Mutating a nanobody against a LysR family transcriptional regulator

The target is a LysR family transcriptional regulator from Pseudomonadota, possibly a single domain of it. The binder is a nanobody of 122 residues.

Target sequence: MKPGESATETVLVDRERTIGFMGEAGRVYSTPSMVSDVEYACLRLIQKHLPEGQSSVGGHVAVDHLAPTPLGARVRISVTVTAVDGRRVTLDARVHDAIELVGSGTHVRHVVDIARQIRRIEDKSRRLAEGDV

Starting nanobody: QVQLVESGGGSVQPGESLRLSCQASGRISSLNGMAWYRQAPGKQRELVARIAKGNRPTYGDSAWGRFTISRDNTRNTVYLQMTSLNVEDTAVYYCNGDTWVPGSLAPGTEYWGRGTQVTVSS

Predicted complex (target, then binder):
């Protein structure tokens, strides 16, 4: 996997991807949903270049939400690898609706061995349970 | 583990429709996303559509406007309704299940079905 690898995905701004605090007419693509969609797009891009038994986990995300996109519209998420440093992968993200750029940001993921990462989580779960008493 | 079994593939003419289904079984409580991927001869496997438990679909570029993913959590089944099929849609379609959770440091796992062939030819 090299800098310059990219992918584009399209999402529908469905009701679950919106926030309703401004009423139904004010339902727009929420910032948490944009972050989630960017993370998944980055995860899938990285996964294409990984052997079986490896995955990636998020370490950093920063997204500017630049413009609203109403319920029912589509957005295009474009992600690009900008740096690879060992197991650390840095990505750029751009999010467009049909009119304009509505989001941009940076995401960092770490390539991990799935079995090893699960053991780390299980070890921590045991330590928390022992201390939880 | 999770087992995924696809059905509904076949041969059709351009402009026709097909509905694929995939049933999940086994240790399915941890599944979050269910998805369809496809692989045409000589091409990389690509996302067609994914849907999370909360009914949140994501579509790959090739599927938008023509394909609809849906999910029946009671039957642990995901569907892909394909319309306006063309020759470029010829591929093996694979069911996928994942345990990915956004913002989690836990690595997700993926499960794959064996695939079902879709052939569009005149």
């Amino acid at each position: 996997m090299k800098p310059g690898e990219s992918a584009t995905e399209t999402v529908l701004v469905d009701r679950e991807r919106t926030i309703g605090f401004m009423g139904e007419a004010g339902r727009v693509y929420s910032t948490p949903s944009m972050v989630s969609d960017v993370e998944y797009a980055c995860l899938r891009l990285i996964q294409k270049h990984l052997p079986e038994g490896q995955s990636s986990v998020g370490g950093h995300v920063a997204v500017d939400h630049l413009a609203p996109t109403p319920l029912g519209a589509r957005v295009r998420i474009s992600v690009t690898v900008t740096a690879v440093d060992g197991r650390r992968v840095t990505l750029d993200a751009r999010v467009h609706d049909a009119i304009e750029l509505v989001g941009s940001g940076t995401h960092v993921r770490h390539v991990v061995d799935i079995a090893r990462q699960i053991r780390r989580i299980e070890d921590k779960s045991r330590r928390l349970a022992e201390g939880d008493v | 583990q999770v087992q995924l079994v696809e059905s509904g593939g076949g041969s059709v003419q351009p402009g026709e429709s097909l509905r694929l289904s995939c049933q999940a079984s086994g240790r399915i409580s941890s599944l979050n996303g269910m998805a369809w991927y496809r692989q045409a001869p000589g091409k990389q496997r690509e996302l067609v559509a994914r849907i999370a438990k909360g009914n949140r679909p994501t579509y790959g570029d090739s599927a938008w406007g023509r394909f609809t993913i849906s999910r029946d959590n009671t039957r642990n089944t995901v569907y892909l309704q394909m319309t306006s099929l063309n020759v470029e849609d010829t591929a093996v379609y694979y069911c996928n299940g994942d345990t990915w959770v956004p913002g989690s440091l836990a690595p997700g796992t993926e499960y794959w079905g064996r695939g079902t062939q879709v052939t569009v030819s005149s």

All structures and outcomes here are computed, with the effect of each mutation inferred from a prediction rather than measured. Residues are numbered sequentially along each chain, not by an antibody scheme.

The starting design sits on the target mainly through CDR2 and CDR3. In CDR2, Y59 pairs its backbone with strand residue T10 of the target, while R56, P57 and T58 gather around the target's loop residue R17. The target helix carrying Y40 and R44 is met by the binder's N32, L47, R50, W100 and P102. Further along CDR3, L105 and P107 reach another helix at the target's Q117. Framework residues D61 and W64 rest on the target's strands.

Each variant is compared with the parent sequence, meaning the best design so far, and its mutations are kept only if it is predicted to do better.

1. The binder is altered by T58Y/S104N/E110T, and its predicted grip on the target loosens. In the parent, CDR2 residue T58 packs against the target's V11 and hydrogen-bonds to R17, whereas S104 and E110 in CDR3 only graze the surface. The variant has no reliable pose from which to read new contacts. A tyrosine ring may fit poorly in place of the compact threonine, but the three mutations cannot be judged separately.

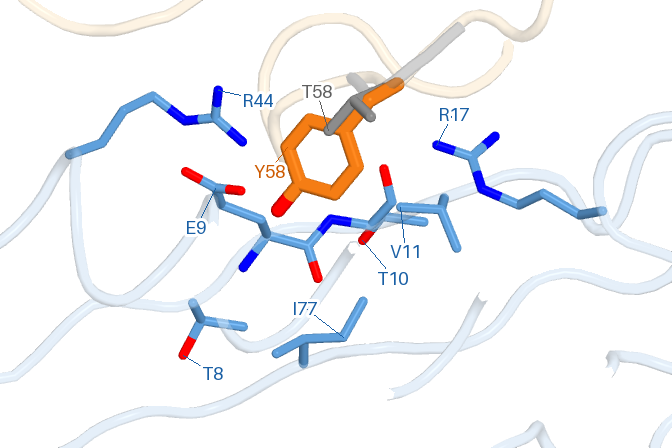
T58Y is laid onto the parent's pose near the target's T10, V11 and R17, with the old side chain gray, the new one orange and target residues blue. Here and below, any dashes link polar atoms that lie close in one sampled model; some don't hold up in repeat predictions, and the text doesn't count them.

2. Given P107L, modelled binding to the target drops. The parent's P107, in CDR3, nestles against the target's V57, I114 and Q117. Leucine is also hydrophobic, yet the variant is not placed with any certainty. Proline's compact ring, or the bend it imposes on the loop, probably matters more here than hydrophobicity alone.

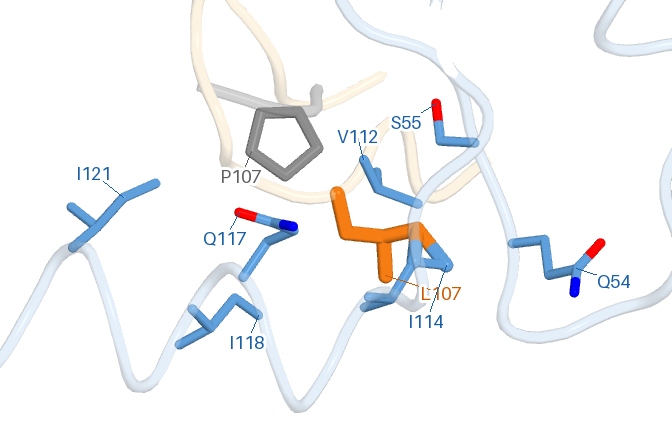
P107L is shown with the target's V112, I114, Q117 and I118.

3. Against the target, the T58W variant is predicted to perform worse than the parent sequence, and its position on the target is uncertain. Threonine offers both a methyl group for packing and a hydroxyl for hydrogen bonding, a good match for the target's V11 and R17. Both aromatic replacements at this position appear in weaker variants, which suggests there is little room for a large ring.

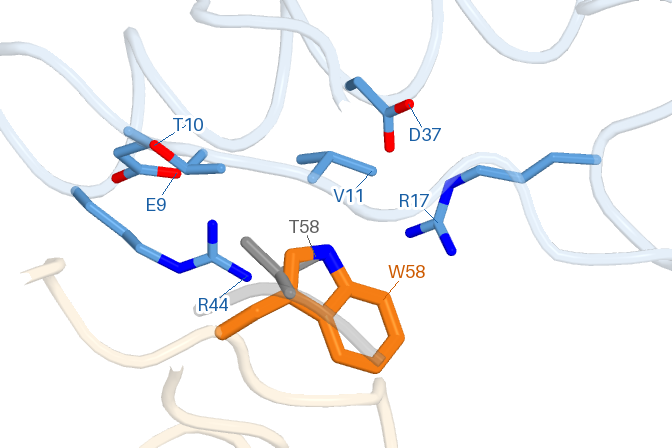
T58W is shown with the target's E9, V11, R17 and R44.

4. One would expect the Y59H variant to bind the target more weakly than the parent. The binder's Y59 makes a backbone-to-backbone hydrogen bond with the target's T10, which histidine could in principle keep. That contact therefore does not explain why the variant lacks a dependable pose. The tyrosine may help to support the nanobody's own strand.

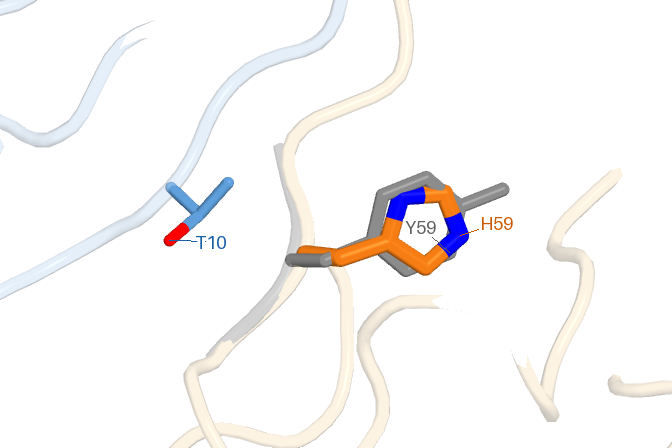
Y59H is laid onto the parent's pose beside the target's T10.

5. Our model suggests that R50K hinders recognition of the target, with no clear binding arrangement emerging. R50, in CDR2, both packs on and hydrogen-bonds to the target's Y40, despite lying near the like-charged R44. Lysine keeps the positive charge but gives up arginine's flat, multi-donor guanidinium group, which is plausibly what suits the tyrosine.

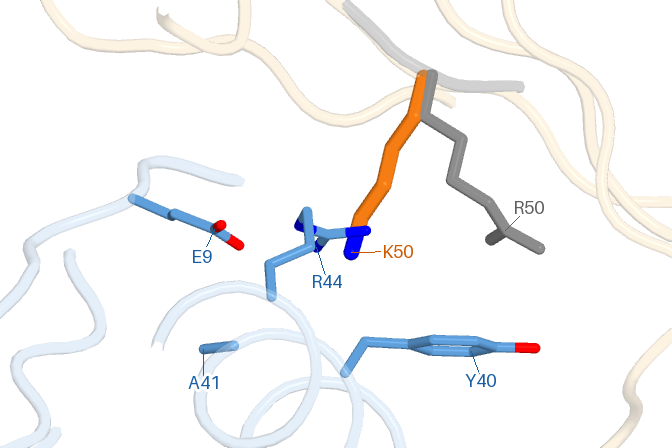
R50K is laid onto the parent's pose among the target's E9, Y40 and R44.

6. The S104T variant is predicted to leave the binder less able to bind, and it settles into no trustworthy pose. The parent's S104 merely brushes the target's E39, V57 and G58, so lost contacts offer little explanation. Threonine here, like asparagine in variant 1, is larger than serine and may disturb the CDR3 turn.

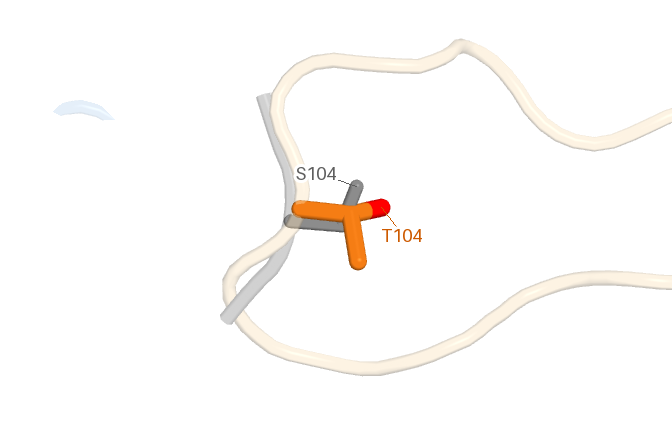
S104T is shown with no target residue close enough to be drawn.

7. The binder is altered by P102S, and its computed grip stays about as it was. In CDR3, P102 packs against the target's S36 and Y40. Serine keeps both contacts and adds hydrogen bonds to S36 and E39, plus a backbone hydrogen bond to Y40. These may only repay the cost of shedding water and losing proline's rigidity. The parent sequence is retained.

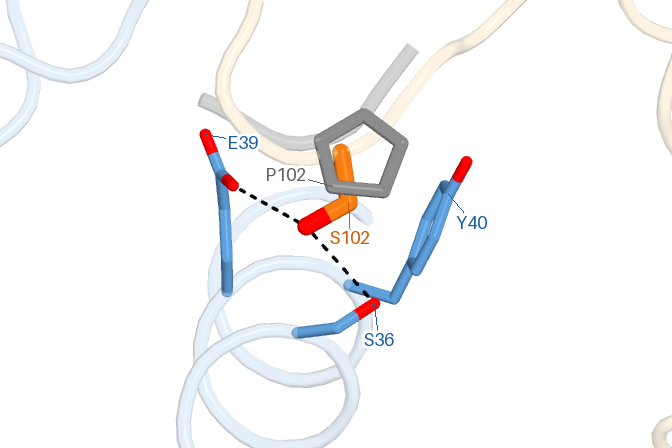
P102S is shown with the target's S36, E39 and Y40.

8. With R50Y, predicted binding falls. Tyrosine removes the positive charge near the target's R44 and could in principle stack on Y40, but the variant cannot be positioned reliably. Since neither lysine nor tyrosine stands in for R50, arginine's particular reach and hydrogen-bonding geometry seem to outweigh any repulsion.

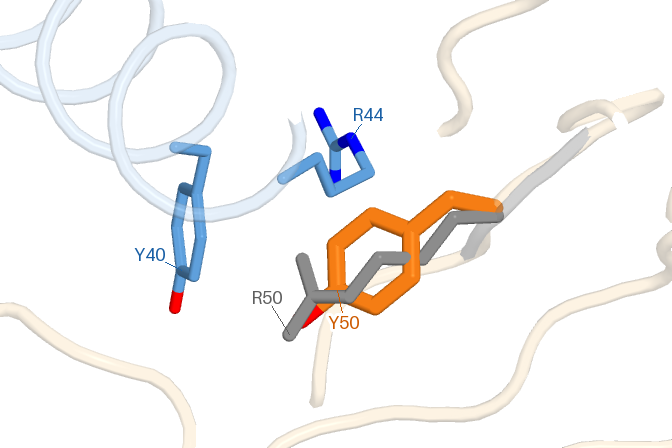
R50Y is laid onto the parent's pose beside the target's Y40 and R44.

9. The Y59K variant fares worse than the parent in the prediction, and how it would sit is unclear. As with histidine, the backbone atoms that pair with the target's T10 are still present. Two quite different replacements now point to a role for the tyrosine side chain, perhaps in holding that backbone in place.

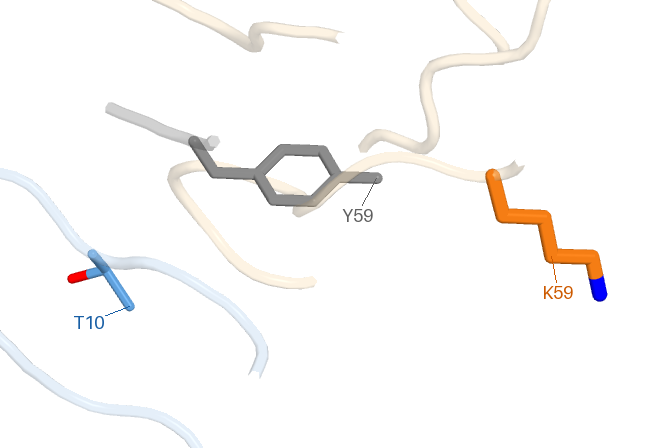
Y59K is laid onto the parent's pose next to the target's T10.

10. The Y59Q/P102L/P107A variant would be expected to bind less tightly than the parent. It changes the residue paired with the target's T10, the proline against Y40 and the proline against I114 and Q117. No convincing pose results, and no single mutation can be blamed. The starting design remains the parent sequence.

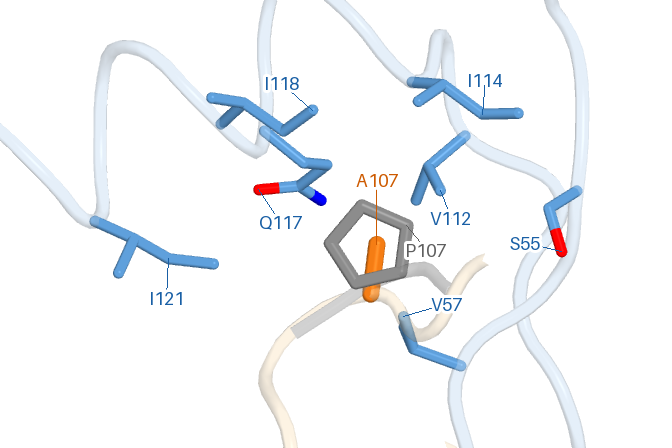
P107A is shown with the target's V57, V112, I114 and Q117.

11. Our model suggests that N55D/P57V/A106M greatly enhances recognition of the target. In CDR3, A106 hardly reaches the target's V57 and I121, whereas the longer, nonpolar methionine packs on helix residue I121. In CDR2, N55 only skims the target's D14, and D55 has no lasting contact. The binder's new V57 gives up proline's backbone hydrogen bond to R17 and lightly touches V11, L12, D14 and R17.

Elsewhere, the binder's W100 gains packing on Q47 and P102 on E39, while N32 loses its bond to Y40 and D61 leaves T8. The methionine contact is an appealing explanation, but no variant isolates it. All three mutations enter the parent sequence.

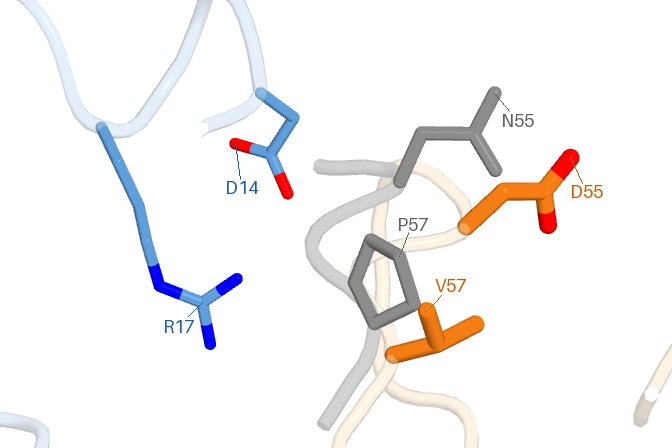
P57V and N55D are shown with the target's D14 and R17.

12. The G103I variant is predicted to leave the binder far less able to bind. In the current parent, G103 only grazes the target's E39. Isoleucine makes no stable contact, and the binder's P107 loses its packing on V112. A change felt several residues away suggests that CDR3 needs glycine's backbone freedom, which a bulky, branched side chain would restrict. Glycine stays.

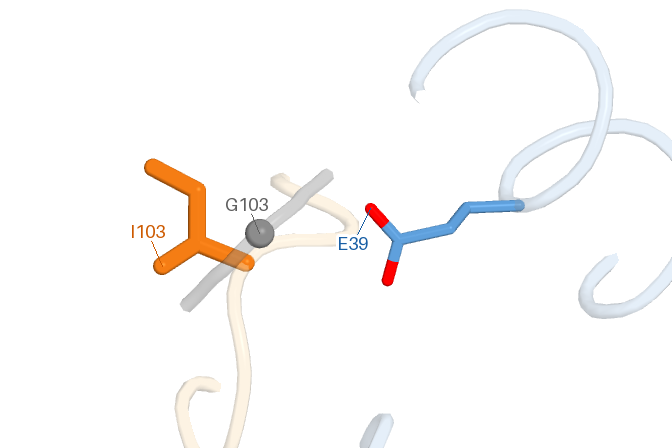
G103I is shown with the target's E39.

13. The binder is altered by L105K, which tightens its modelled grip. In CDR3, L105 packs on the target's V57 and makes a backbone hydrogen bond to Q117. Lysine keeps both and adds a hydrogen bond to the backbone of the target's G58, although the binder's W100 loses contact with Q47. Lysine's hydrocarbon stem appears to do leucine's job while its amine reaches a polar partner. L105K is carried forward.

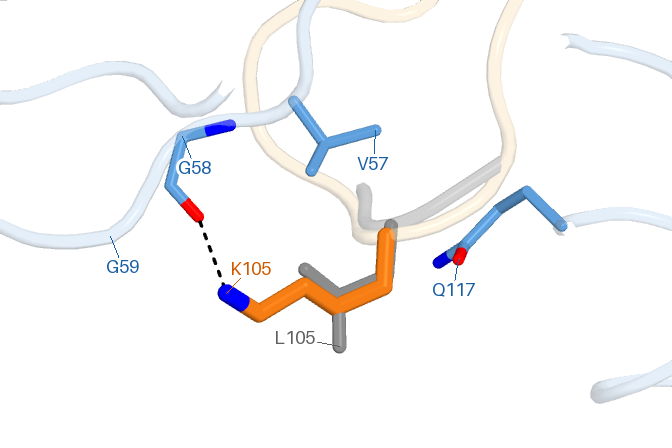
L105K is shown with the target's V57, G58, G59 and Q117.

14. Given P102L, computed binding drops sharply. In this parent, P102 packs on the target's E39, Y40 and L43 and makes a backbone hydrogen bond to R109. Leucine packs on S36, E39 and Y40 but loses L43 and R109. The binder's R50 also stops packing on Y40, although W100 regains Q47. Because serine was tolerated in the earlier parent, bulk is a likelier problem than the loss of proline itself. The mutation is discarded.

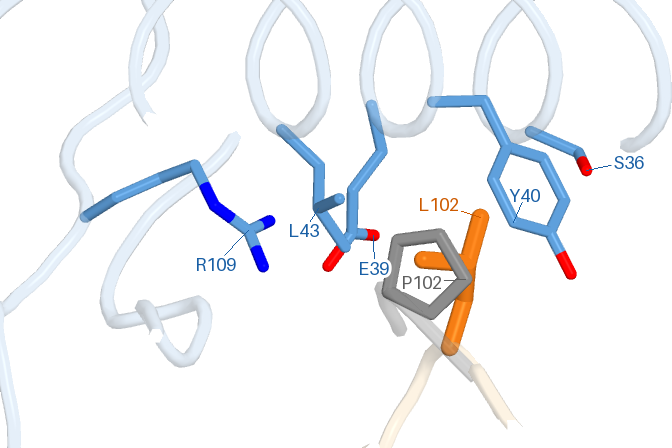
P102L is shown with the target's S36, E39, Y40, L43 and R109.

15. Against the target, the R56G variant is predicted to outperform the parent. R56, in CDR2, packs on the target's E16 and R17, whereas glycine makes only glancing contact with that loop. Its neighbors gain, however: G54 makes a backbone hydrogen bond to E16, and the binder's V57 packs on L12 and makes a backbone hydrogen bond to D14. P107 loses its packing on I118. Removing a long side chain and freeing the backbone probably lets CDR2 settle closer to the target. R56G is kept.

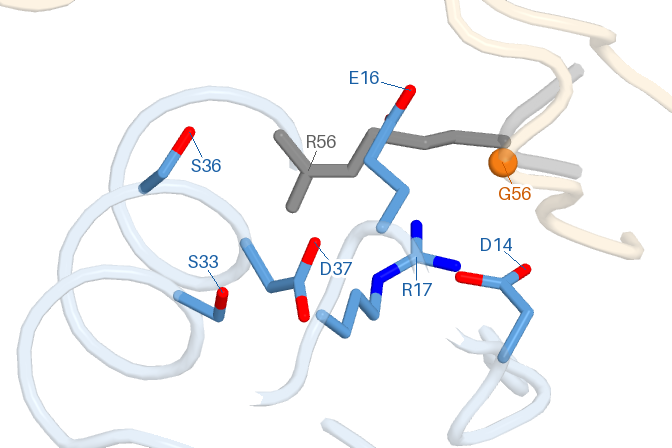
R56G is shown with the target's D14, E16 and R17.

The best design overall carries N55D/R56G/P57V/L105K/A106M. It is predicted to bind far better than the starting design, and its interface is modelled with confidence.

Final nanobody: QVQLVESGGGSVQPGESLRLSCQASGRISSLNGMAWYRQAPGKQRELVARIAKGDGVTYGDSAWGRFTISRDNTRNTVYLQMTSLNVEDTAVYYCNGDTWVPGSKMPGTEYWGRGTQVTVSS

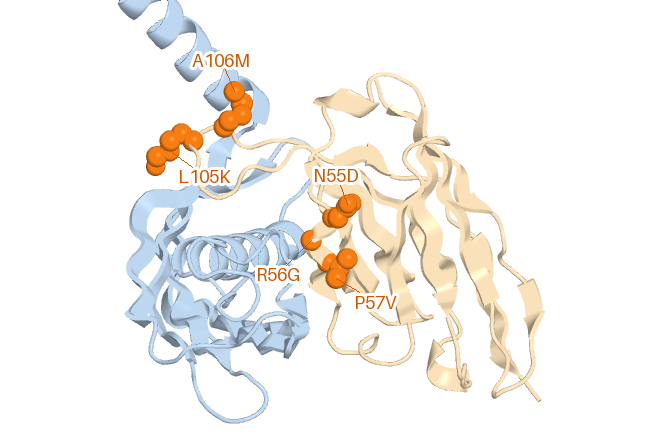
The whole final complex is shown with the target pale blue, the binder pale orange and the side chains that differ from the start as orange spheres.

The predictions favor a binder that engages three parts of this target. Along the target's strand and loop from E9 to R17, they favor close backbone pairing by CDR2. That means glycine at binder position 56, valine at 57 against L12, a compact threonine at 58 for V11 and R17, and tyrosine at 59 opposite T10. Framework W64 packs alongside on T10 and R74.

On the helix bearing the target's Y40, L43 and R44, they favor arginine at binder position 50 and a small residue at 102, preferably the proline of the final design, with glycine and serine following at 103 and 104. The binder's L47 and W100 also pack here, though neither was varied.

Between the target's V57 and its I114 to I121 helix, they favor lysine at binder position 105 and proline at 107. Methionine at 106 adds packing on I121, though its benefit was seen only alongside other mutations.

The changes to avoid, by these predictions, are a large ring at binder position 58, replacement of R50, Y59 or P107, and added bulk at 102 to 104, even where the original residue scarcely meets the target.